Antibody Fv design against co-chaperonin GroES

Target sequence, GroES: MKLRPLHDRVVIRRSEEETKTAGGIVLPGSAAEKPNRGEVVAVGTGRVLDNGEVRALAVKVGDKVVFGPYSGSNTVKVDGEDLLVMSENEILAVVEA

Starting heavy chain (HC) and light chain (LC), each numbered sequentially: VH: QVQLVQSGAEVKKPGSSVKVSCKASGGSIRNFPISWVRQAPGQGLEWMGWINAFNGGRNYAQKFQGRVIITADESSNTAYMELNSLKSEDTAVYYCAKVGNDESSGNPFDYGVGLDIWGQGTMVTVSS VL: DIVLTQTPLSLPVSLGDQASISCRSSQSYVDQFGYEQLHWYLQKPGQSPKLLIYKASNRFSGVPDRFSGSGSGTDFTLKISRVEAEDLGVYFCSQEGYRGIFTFGAGTKLELK

Co-folded model of the target and the binder:
């Protein structure tokens, strides 16, 4: 199954980051909270402007992004993997190498 | 300046429900998430959940999952916290608080400043 | 399960003393930009909590410079360089975690000897 986001929506695969306990023990990725970072795996066709024209989104597939903790994103399970669907305007930045 | 004004104190019987209101002024509740925190008499602070009226997002503390319902009404600029199946240990002051954003970033979704504005609190007493 | 342990739970002082309060978290957490999401609040008697320090070391607007926060990872400290009467009350550390989950320490009561 594949998600095709509509309009200004973006599909994100969250990054996995390690967390440490007070004793310095590294928690496994499956046991740890996932960060508010991820990689864009699909983008919508763009934002439809008042004049009917479509503005391309500022992010593209492959971009590594950061987003906020209070997003209204929906988690959708696709082939056993949880993905996020959110509006472009809830993405704060693209991480550049 | 944003201000949060809560509904008045309530006395409830065990097994009943309470719904506390939190009315914002000086800013729209679409502009910031509202978080709910309670404090039993002589005790510390306990987070209950939040709502973000802008995007419809919400999250509840696991302890309250299934008993708490947090909502927002944009037309009245008011957030609500409803706690069901009340027990005597639910006797507490219930606070609503604004989730702060870091205005220095220029992005209204750049939170992480903590709870910067608090309501006055609502005492809920659960007794037979 | 994140637990914040504050020490001491009660801190008797004289006005003008330096005060130091410790907060240890059971797990580290940084936000999406790499900043510590550890905050400090003061609750004066009969009042709502008020934000003092955010992201470990940043003073909130209107907070006097006698308050300072420090620390990283799992160990954090709040210091008051010269305690004034208006500083008395209960201090809470708090971690603003993933998905906006807040955890609070048990509190430290700053009180006169």
């Amino acid at each position: 199954m594949k998600l095709r986001p509509l309009h200004d929506r973006v599909v994100i695969r969250r990054s996995e980051e390690e967390t440490k306990t007070a004793g310095g023990i590294v928690l496994p990725g499956s046991a740890a909270e996932k960060p508010n970072r991820g990689e864009v795996v699909a983008v919508g066709t763009g934002r439809v402007l008042d004049n009917g024209e479509v503005r391309a989104l500022a992010v593209k597939v492959g971009d590594k992004v950061v987003f906020g903790p209070y997003s209204g994103s929906n988690t959708v399970k696709v082939d056993g993997e949880d993905l996020l669907v959110m509006s472009e305007n809830e993405i704060l930045a693209v991480v550049e190498a | 300046q944003v201000q949060l004004v809560q509904s008045g104190a309530e006395v409830k019987k065990p097994g009943s429900s309470v719904k506390v209101s939190c009315k914002a002024s000086g800013g729209s509740i679409r502009n910031f998430p509202i978080s709910w925190v309670r404090q039993a008499p002589g005790q510390g602070l306990e987070w209950m959940g939040w709502i973000n009226a802008f995007n419809g997002g919400r999250n509840y503390a696991q302890k309250f999952q299934g008993r708490v319902i947090i909502t927002a009404d944009e037309s009245s600029n008011t957030a609500y916290m409803e706690l069901n199946s009340l027990k005597s240990e639910d006797t507490a002051v219930y606070y609503c608080a604004k989730v702060g954003n870091d205005e220095s970033s220029g992005n209204p979704f750049d939170y992480g400043v903590g709870l910067d504005i608090w309501g006055q609190g609502t005492m809920v007493t659960v007794s037979s | 399960d994140i637990v914040l342990t504050q020490t001491p739970l009660s801190l008797p002082v004289s006005l003008g003393d330096q005060a130091s309060i410790s907060c240890r978290s059971s797990q580290s957490y940084v936000d999406q930009f790499g900043y510590e999401q550890l905050h400090w609040y003061l609750q004066k008697p009969g009042q709502s909590p008020k934000l003092l320090i955010y992201k470990a070391s940043n003073r909130f607007s209107g907070v006097p410079d006698r308050f300072s926060g420090s620390g990283s990872g799992t160990d954090f400290t709040l210091k008051i360089s010269r305690v004034e009467a208006e500083d008395l009350g209960v201090y809470f550390c708090s971690q603003e975690g993933y998905r906006g989950i807040f955890t609070f320490g048990a509190g430290t009561k700053l009180e006169l000897k």

All structures and outcomes here came from computational prediction, and none was measured in an assay.

Step 1 was HC D110N, which taken alone was predicted to bind the target far more tightly than the starting design. This CDR-H3 residue only grazed target L92 in either form, but the pose shifted, bringing HC F54 against target S87 and E90 and giving LC Y98 a hydrogen bond to the target K34 backbone. Removing a charge beside a hydrophobic leucine may have helped. The variant became the running best.

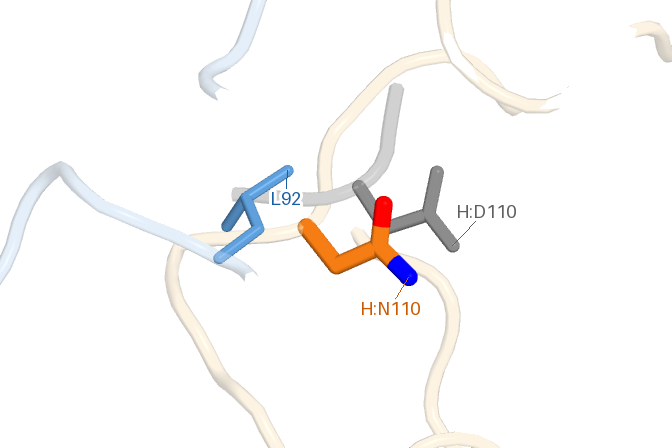
HC D110N near target L92, with the old side chain gray, the new one orange and target residues blue. In every panel, a dashed line is a polar contact in that particular model; the text goes by what most predictions agree on, which may be fewer bonds.

In step 2, HC F109Y sharply lowered predicted binding. The CDR-H3 phenylalanine had rested on target N89 and E90, whereas tyrosine lay against target L92 in a shifted pose that also cost HC F54 its packing. The original site apparently did not accommodate the added hydroxyl.

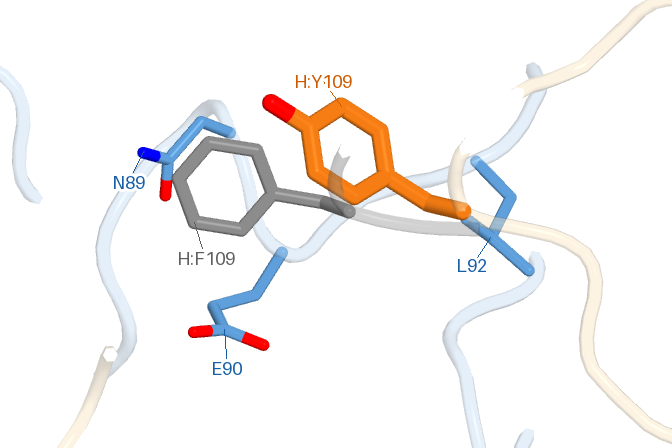
HC F109Y with target N89, E90 and L92.

Step 3 was LC G100S, by the model's reckoning a much weaker binder than the running best. The CDR-L3 glycine had made only glancing contact with target P69 and Y70. Serine packed on target Y70 and hydrogen-bonded to its backbone, but the pose moved and LC Y98 lost its bond to target K34. Even a small side chain may have disturbed the loop's fit.

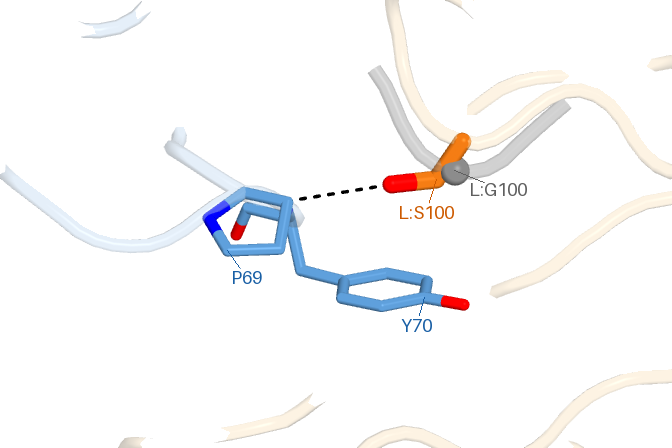
LC G100S with target P69 and Y70.

In step 4, LC G97P was expected to leave the binder far less able to bind. This CDR-L3 glycine had just brushed target P69. The variant could not be placed reliably on the target, leaving no contacts to compare, though proline's rigid backbone may have been incompatible with the loop's shape.

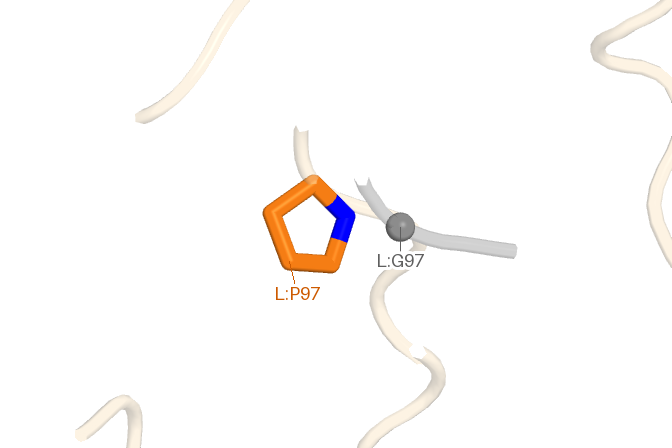
LC G97P, with no target residue close enough to be drawn.

Step 5 was HC F54H, which was predicted to bind less tightly than the running best. In CDR-H2, phenylalanine had packed against target S87 and E90, while histidine found no lasting contact. The pose changed, and HC F109 came off target N89. A smaller, more polar ring seemed a poor substitute on this surface.

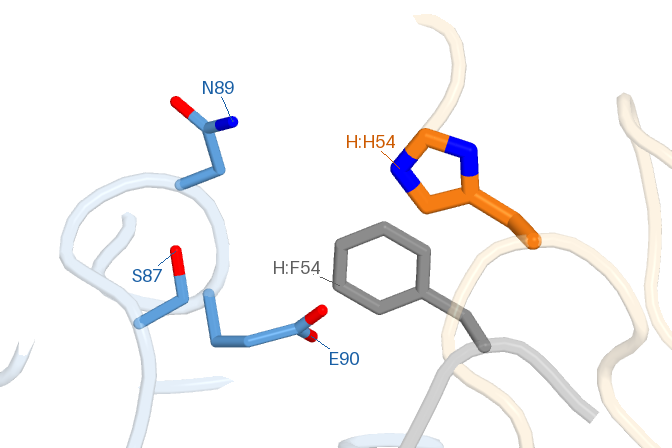
HC F54H with target S87, N89 and E90.

In step 6, LC F33N greatly lowered predicted binding. The CDR-L1 phenylalanine had covered target V66 and L92, and with asparagine the model found no dependable arrangement of the complex. A short polar amide probably could not replace a ring on these two hydrophobic side chains.

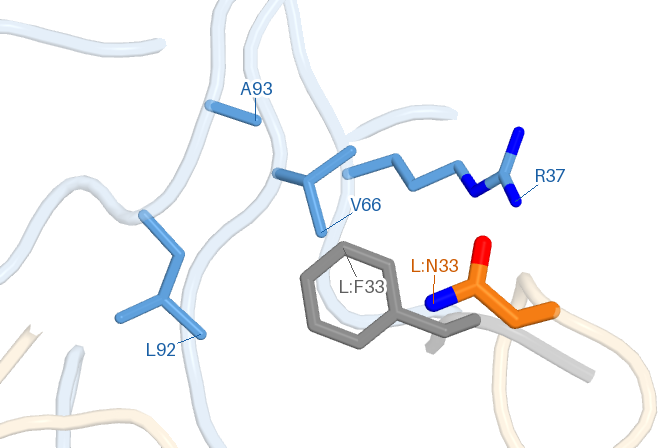
LC F33N, laid onto the earlier design's pose, with target R37, V66, L92 and A93.

Step 7 was LC Y98Q, which the model reckoned a stronger binder than the running best. The CDR-L3 tyrosine had packed on target E33 and K34 and hydrogen-bonded to the K34 backbone. Glutamine kept that bond and added one from its own backbone to target N36. LC R99 gained hydrogen bonds to target K34 and N36, and LC Q32 to the target F67 backbone. A slimmer polar side chain perhaps let the loop settle against this polar stretch. The substitution was carried forward.

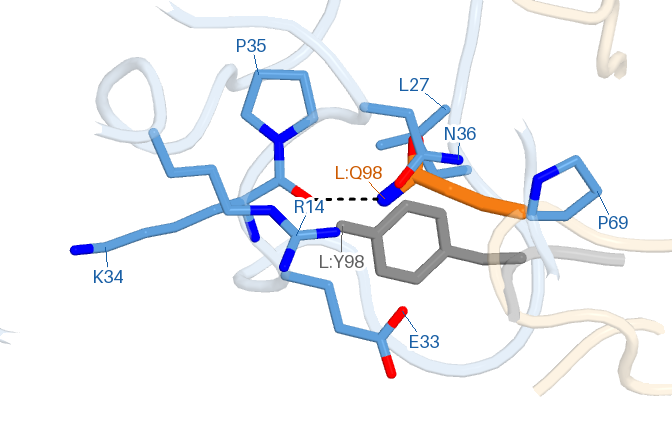
LC Y98Q with target R14, L27, E33, K34, P35, N36 and P69.

In step 8, HC Y111F was expected to leave the binder better able to bind. Both rings packed on target Y70 from CDR-H3, so the hydroxyl appeared dispensable, and removing it may have favored this aromatic contact. Nearby, HC N110 now packed on target L92, while HC F109 lost contact with target E90. This substitution also joined the running best.

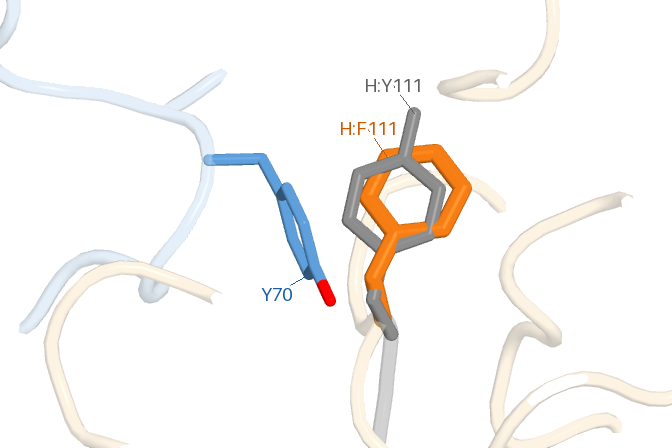
HC Y111F with target Y70.

Step 9 was HC N55R, which was predicted to bind far less tightly than the running best. The CDR-H2 asparagine had hydrogen-bonded to the target Y70 backbone, to target E90 and, through its own backbone, to target N74. Arginine instead reached target S87 and formed a salt bridge with target D8, in a new pose that pulled HC F54 off target S87 and E90. The ion pair apparently could not repay the loss of that compact network.

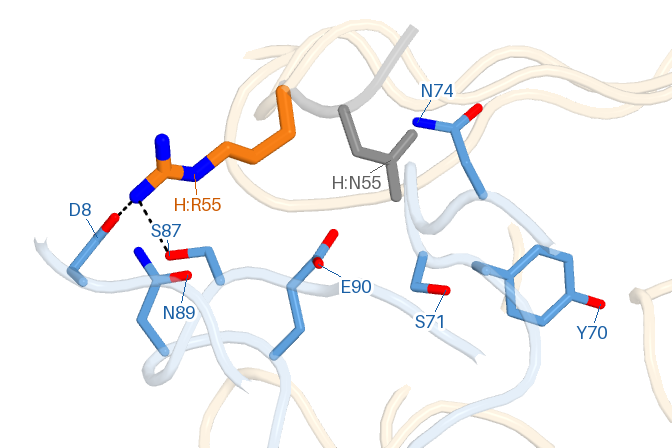
HC N55R with target D8, Y70, S71, N74, S87, N89 and E90.

In step 10, HC F109L lowered predicted binding by a large margin. Phenylalanine had packed on target N89, but leucine only skimmed target N89 and L92. The binder shifted, and HC F54 again lost its packing. Together with step 2, this suggested that the site needed the particular shape of an unsubstituted ring.

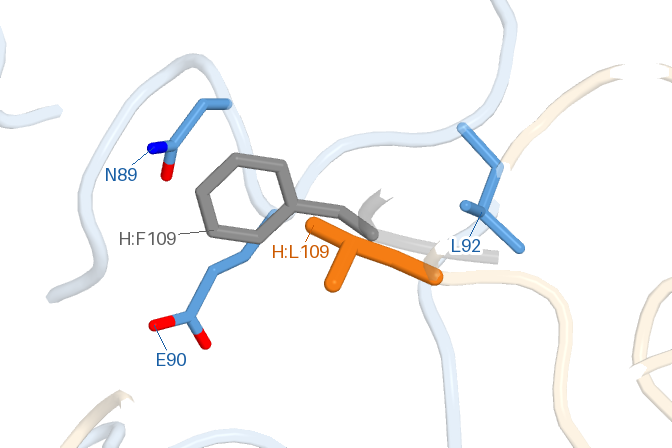
HC F109L with target N89, E90 and L92.

Step 11 was HC N110Y, by the model's reckoning about as good a binder as the running best. Tyrosine packed on target L92 just as asparagine had, and other contacts were unchanged. The position seemed to tolerate neutral side chains of quite different sizes. Asparagine was retained.

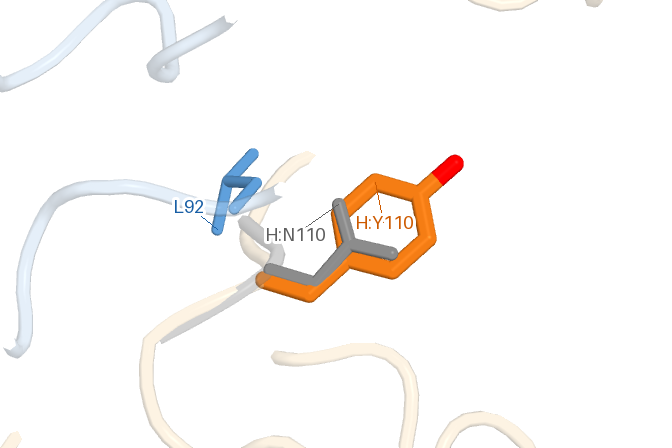
HC N110Y with target L92.

In step 12, HC F54L was expected to leave the binder much less able to bind. Like histidine before it, leucine failed to maintain phenylalanine's contact with target S87 and E90. Hydrophobicity alone seemed insufficient, and the broad, flat ring was probably what mattered.

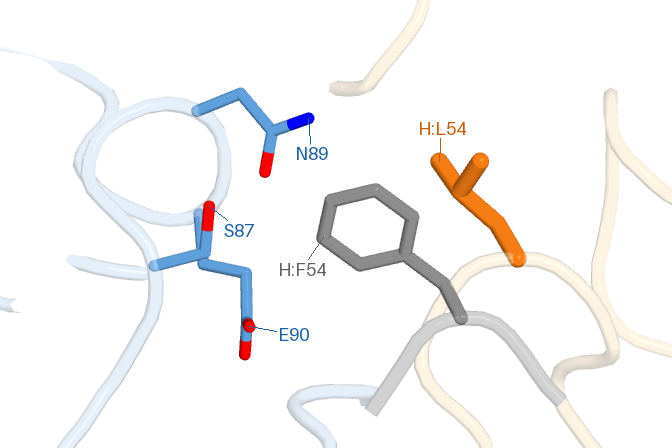
HC F54L with target S87, N89 and E90.

Step 13 was HC N110D, a return to the starting residue that was predicted to bind less tightly than the running best. Aspartate still packed on target L92, but LC R99 lost its hydrogen bonds to target K34 and N36. Since both neutral residues fared better here, the negative charge was the likely liability, although the contacts did not show how it affected the LC.

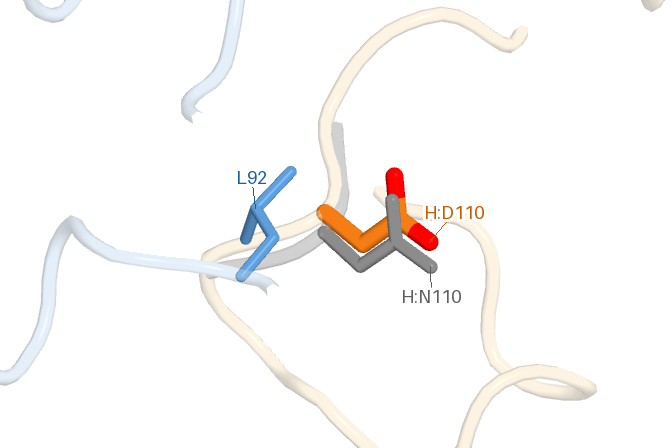
HC N110D with target L92.

In step 14, HC G57D lowered predicted binding. The CDR-H2 glycine had scarcely reached target S73, and aspartate both packed on it and hydrogen-bonded to it. However, LC Q98 lost its bond to target N36 and LC R99 came off target E33, despite gaining a bond to the target S71 backbone. The local gain may have come at the expense of the wider fit.

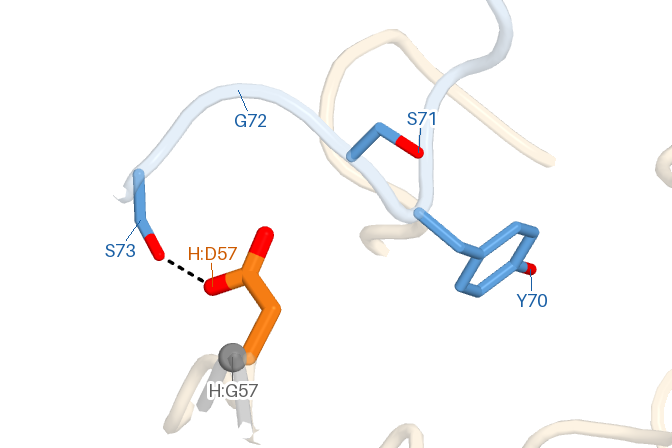
HC G57D with target Y70, S71, G72 and S73.

Step 15 was LC F33Y, which the model reckoned a far weaker binder than the running best. Tyrosine still packed on target V66 and L92, and only the bond from LC R99 to target N36 disappeared. The contacts did not explain so large a drop, but as with asparagine, a polar group may have been unwelcome on this hydrophobic patch.

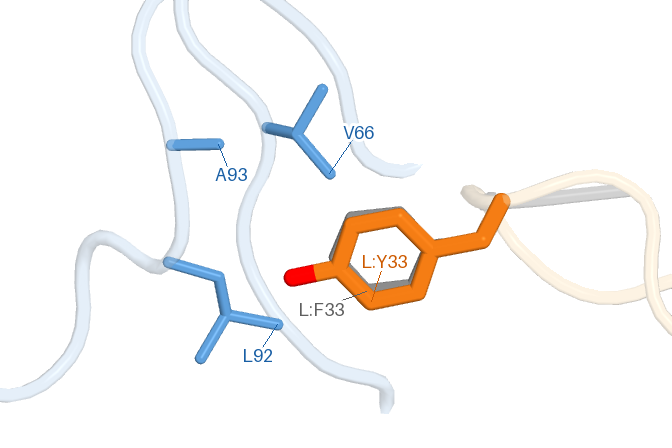
LC F33Y with target V66, L92 and A93.

In step 16, HC G57P was expected to leave the binder far less able to bind. Where glycine had grazed target S73, proline pressed on target S71 and G72, and nearby HC N55 lost its hydrogen bonds to target Y70 and N74. Both substitutions at this position added contacts yet fared worse, suggesting that the loop depended on glycine's small size or backbone freedom.

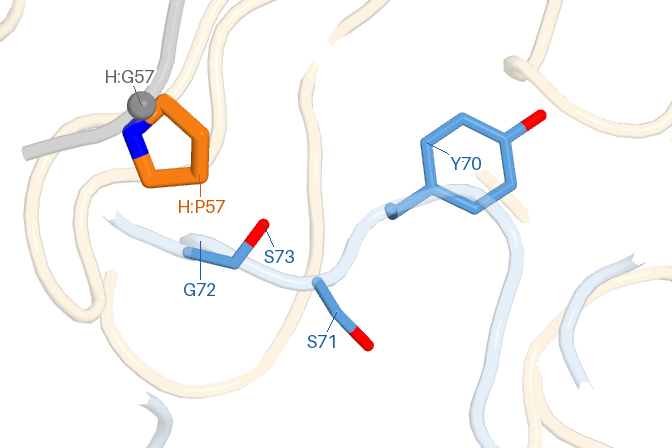
HC G57P with target Y70, S71, G72 and S73.

The overall best design was HC D110N + LC Y98Q + HC Y111F, with a confidently modelled interface and far stronger predicted binding than the start. Its sequence was: VH: QVQLVQSGAEVKKPGSSVKVSCKASGGSIRNFPISWVRQAPGQGLEWMGWINAFNGGRNYAQKFQGRVIITADESSNTAYMELNSLKSEDTAVYYCAKVGNDESSGNPFNFGVGLDIWGQGTMVTVSS VL: DIVLTQTPLSLPVSLGDQASISCRSSQSYVDQFGYEQLHWYLQKPGQSPKLLIYKASNRFSGVPDRFSGSGSGTDFTLKISRVEAEDLGVYFCSQEGQRGIFTFGAGTKLELK

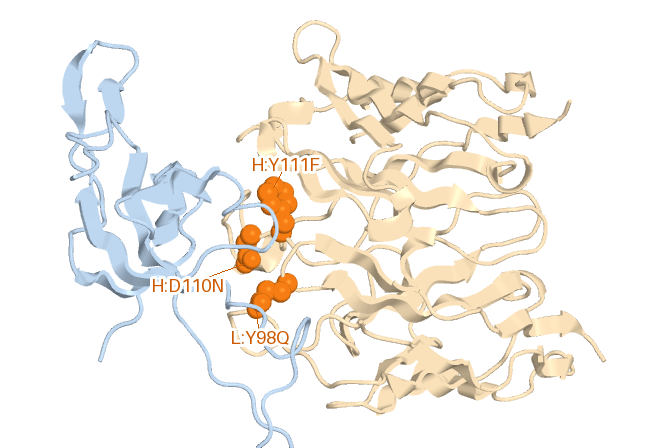
The whole final complex, with the target pale blue, the binder pale orange and side chains that differ from the start as orange spheres.

The predictions favored a binder built around target Y70, with HC P33, W50, V99 and F111 packing on it, LC E96 hydrogen-bonding to it, and HC N52 and N55 bonding to its backbone. They preferred phenylalanine at HC 54 for target S87 and E90, at HC 109 for target N89, at HC 111 for target Y70 and at LC 33 for target V66 and L92. Amide side chains suited the polar sites: asparagine at HC 55 by target N74 and E90, and glutamine at LC 98 along target K34 to N36. HC 110, beside target L92, did best with a neutral residue.

The predictions argued against an acid at HC 110, arginine at HC 55, replacing those phenylalanines even with close relatives, and giving up the glycines at HC 57, LC 97 and LC 100. A new hydrogen bond or salt bridge was not favored when it displaced contacts elsewhere in the interface.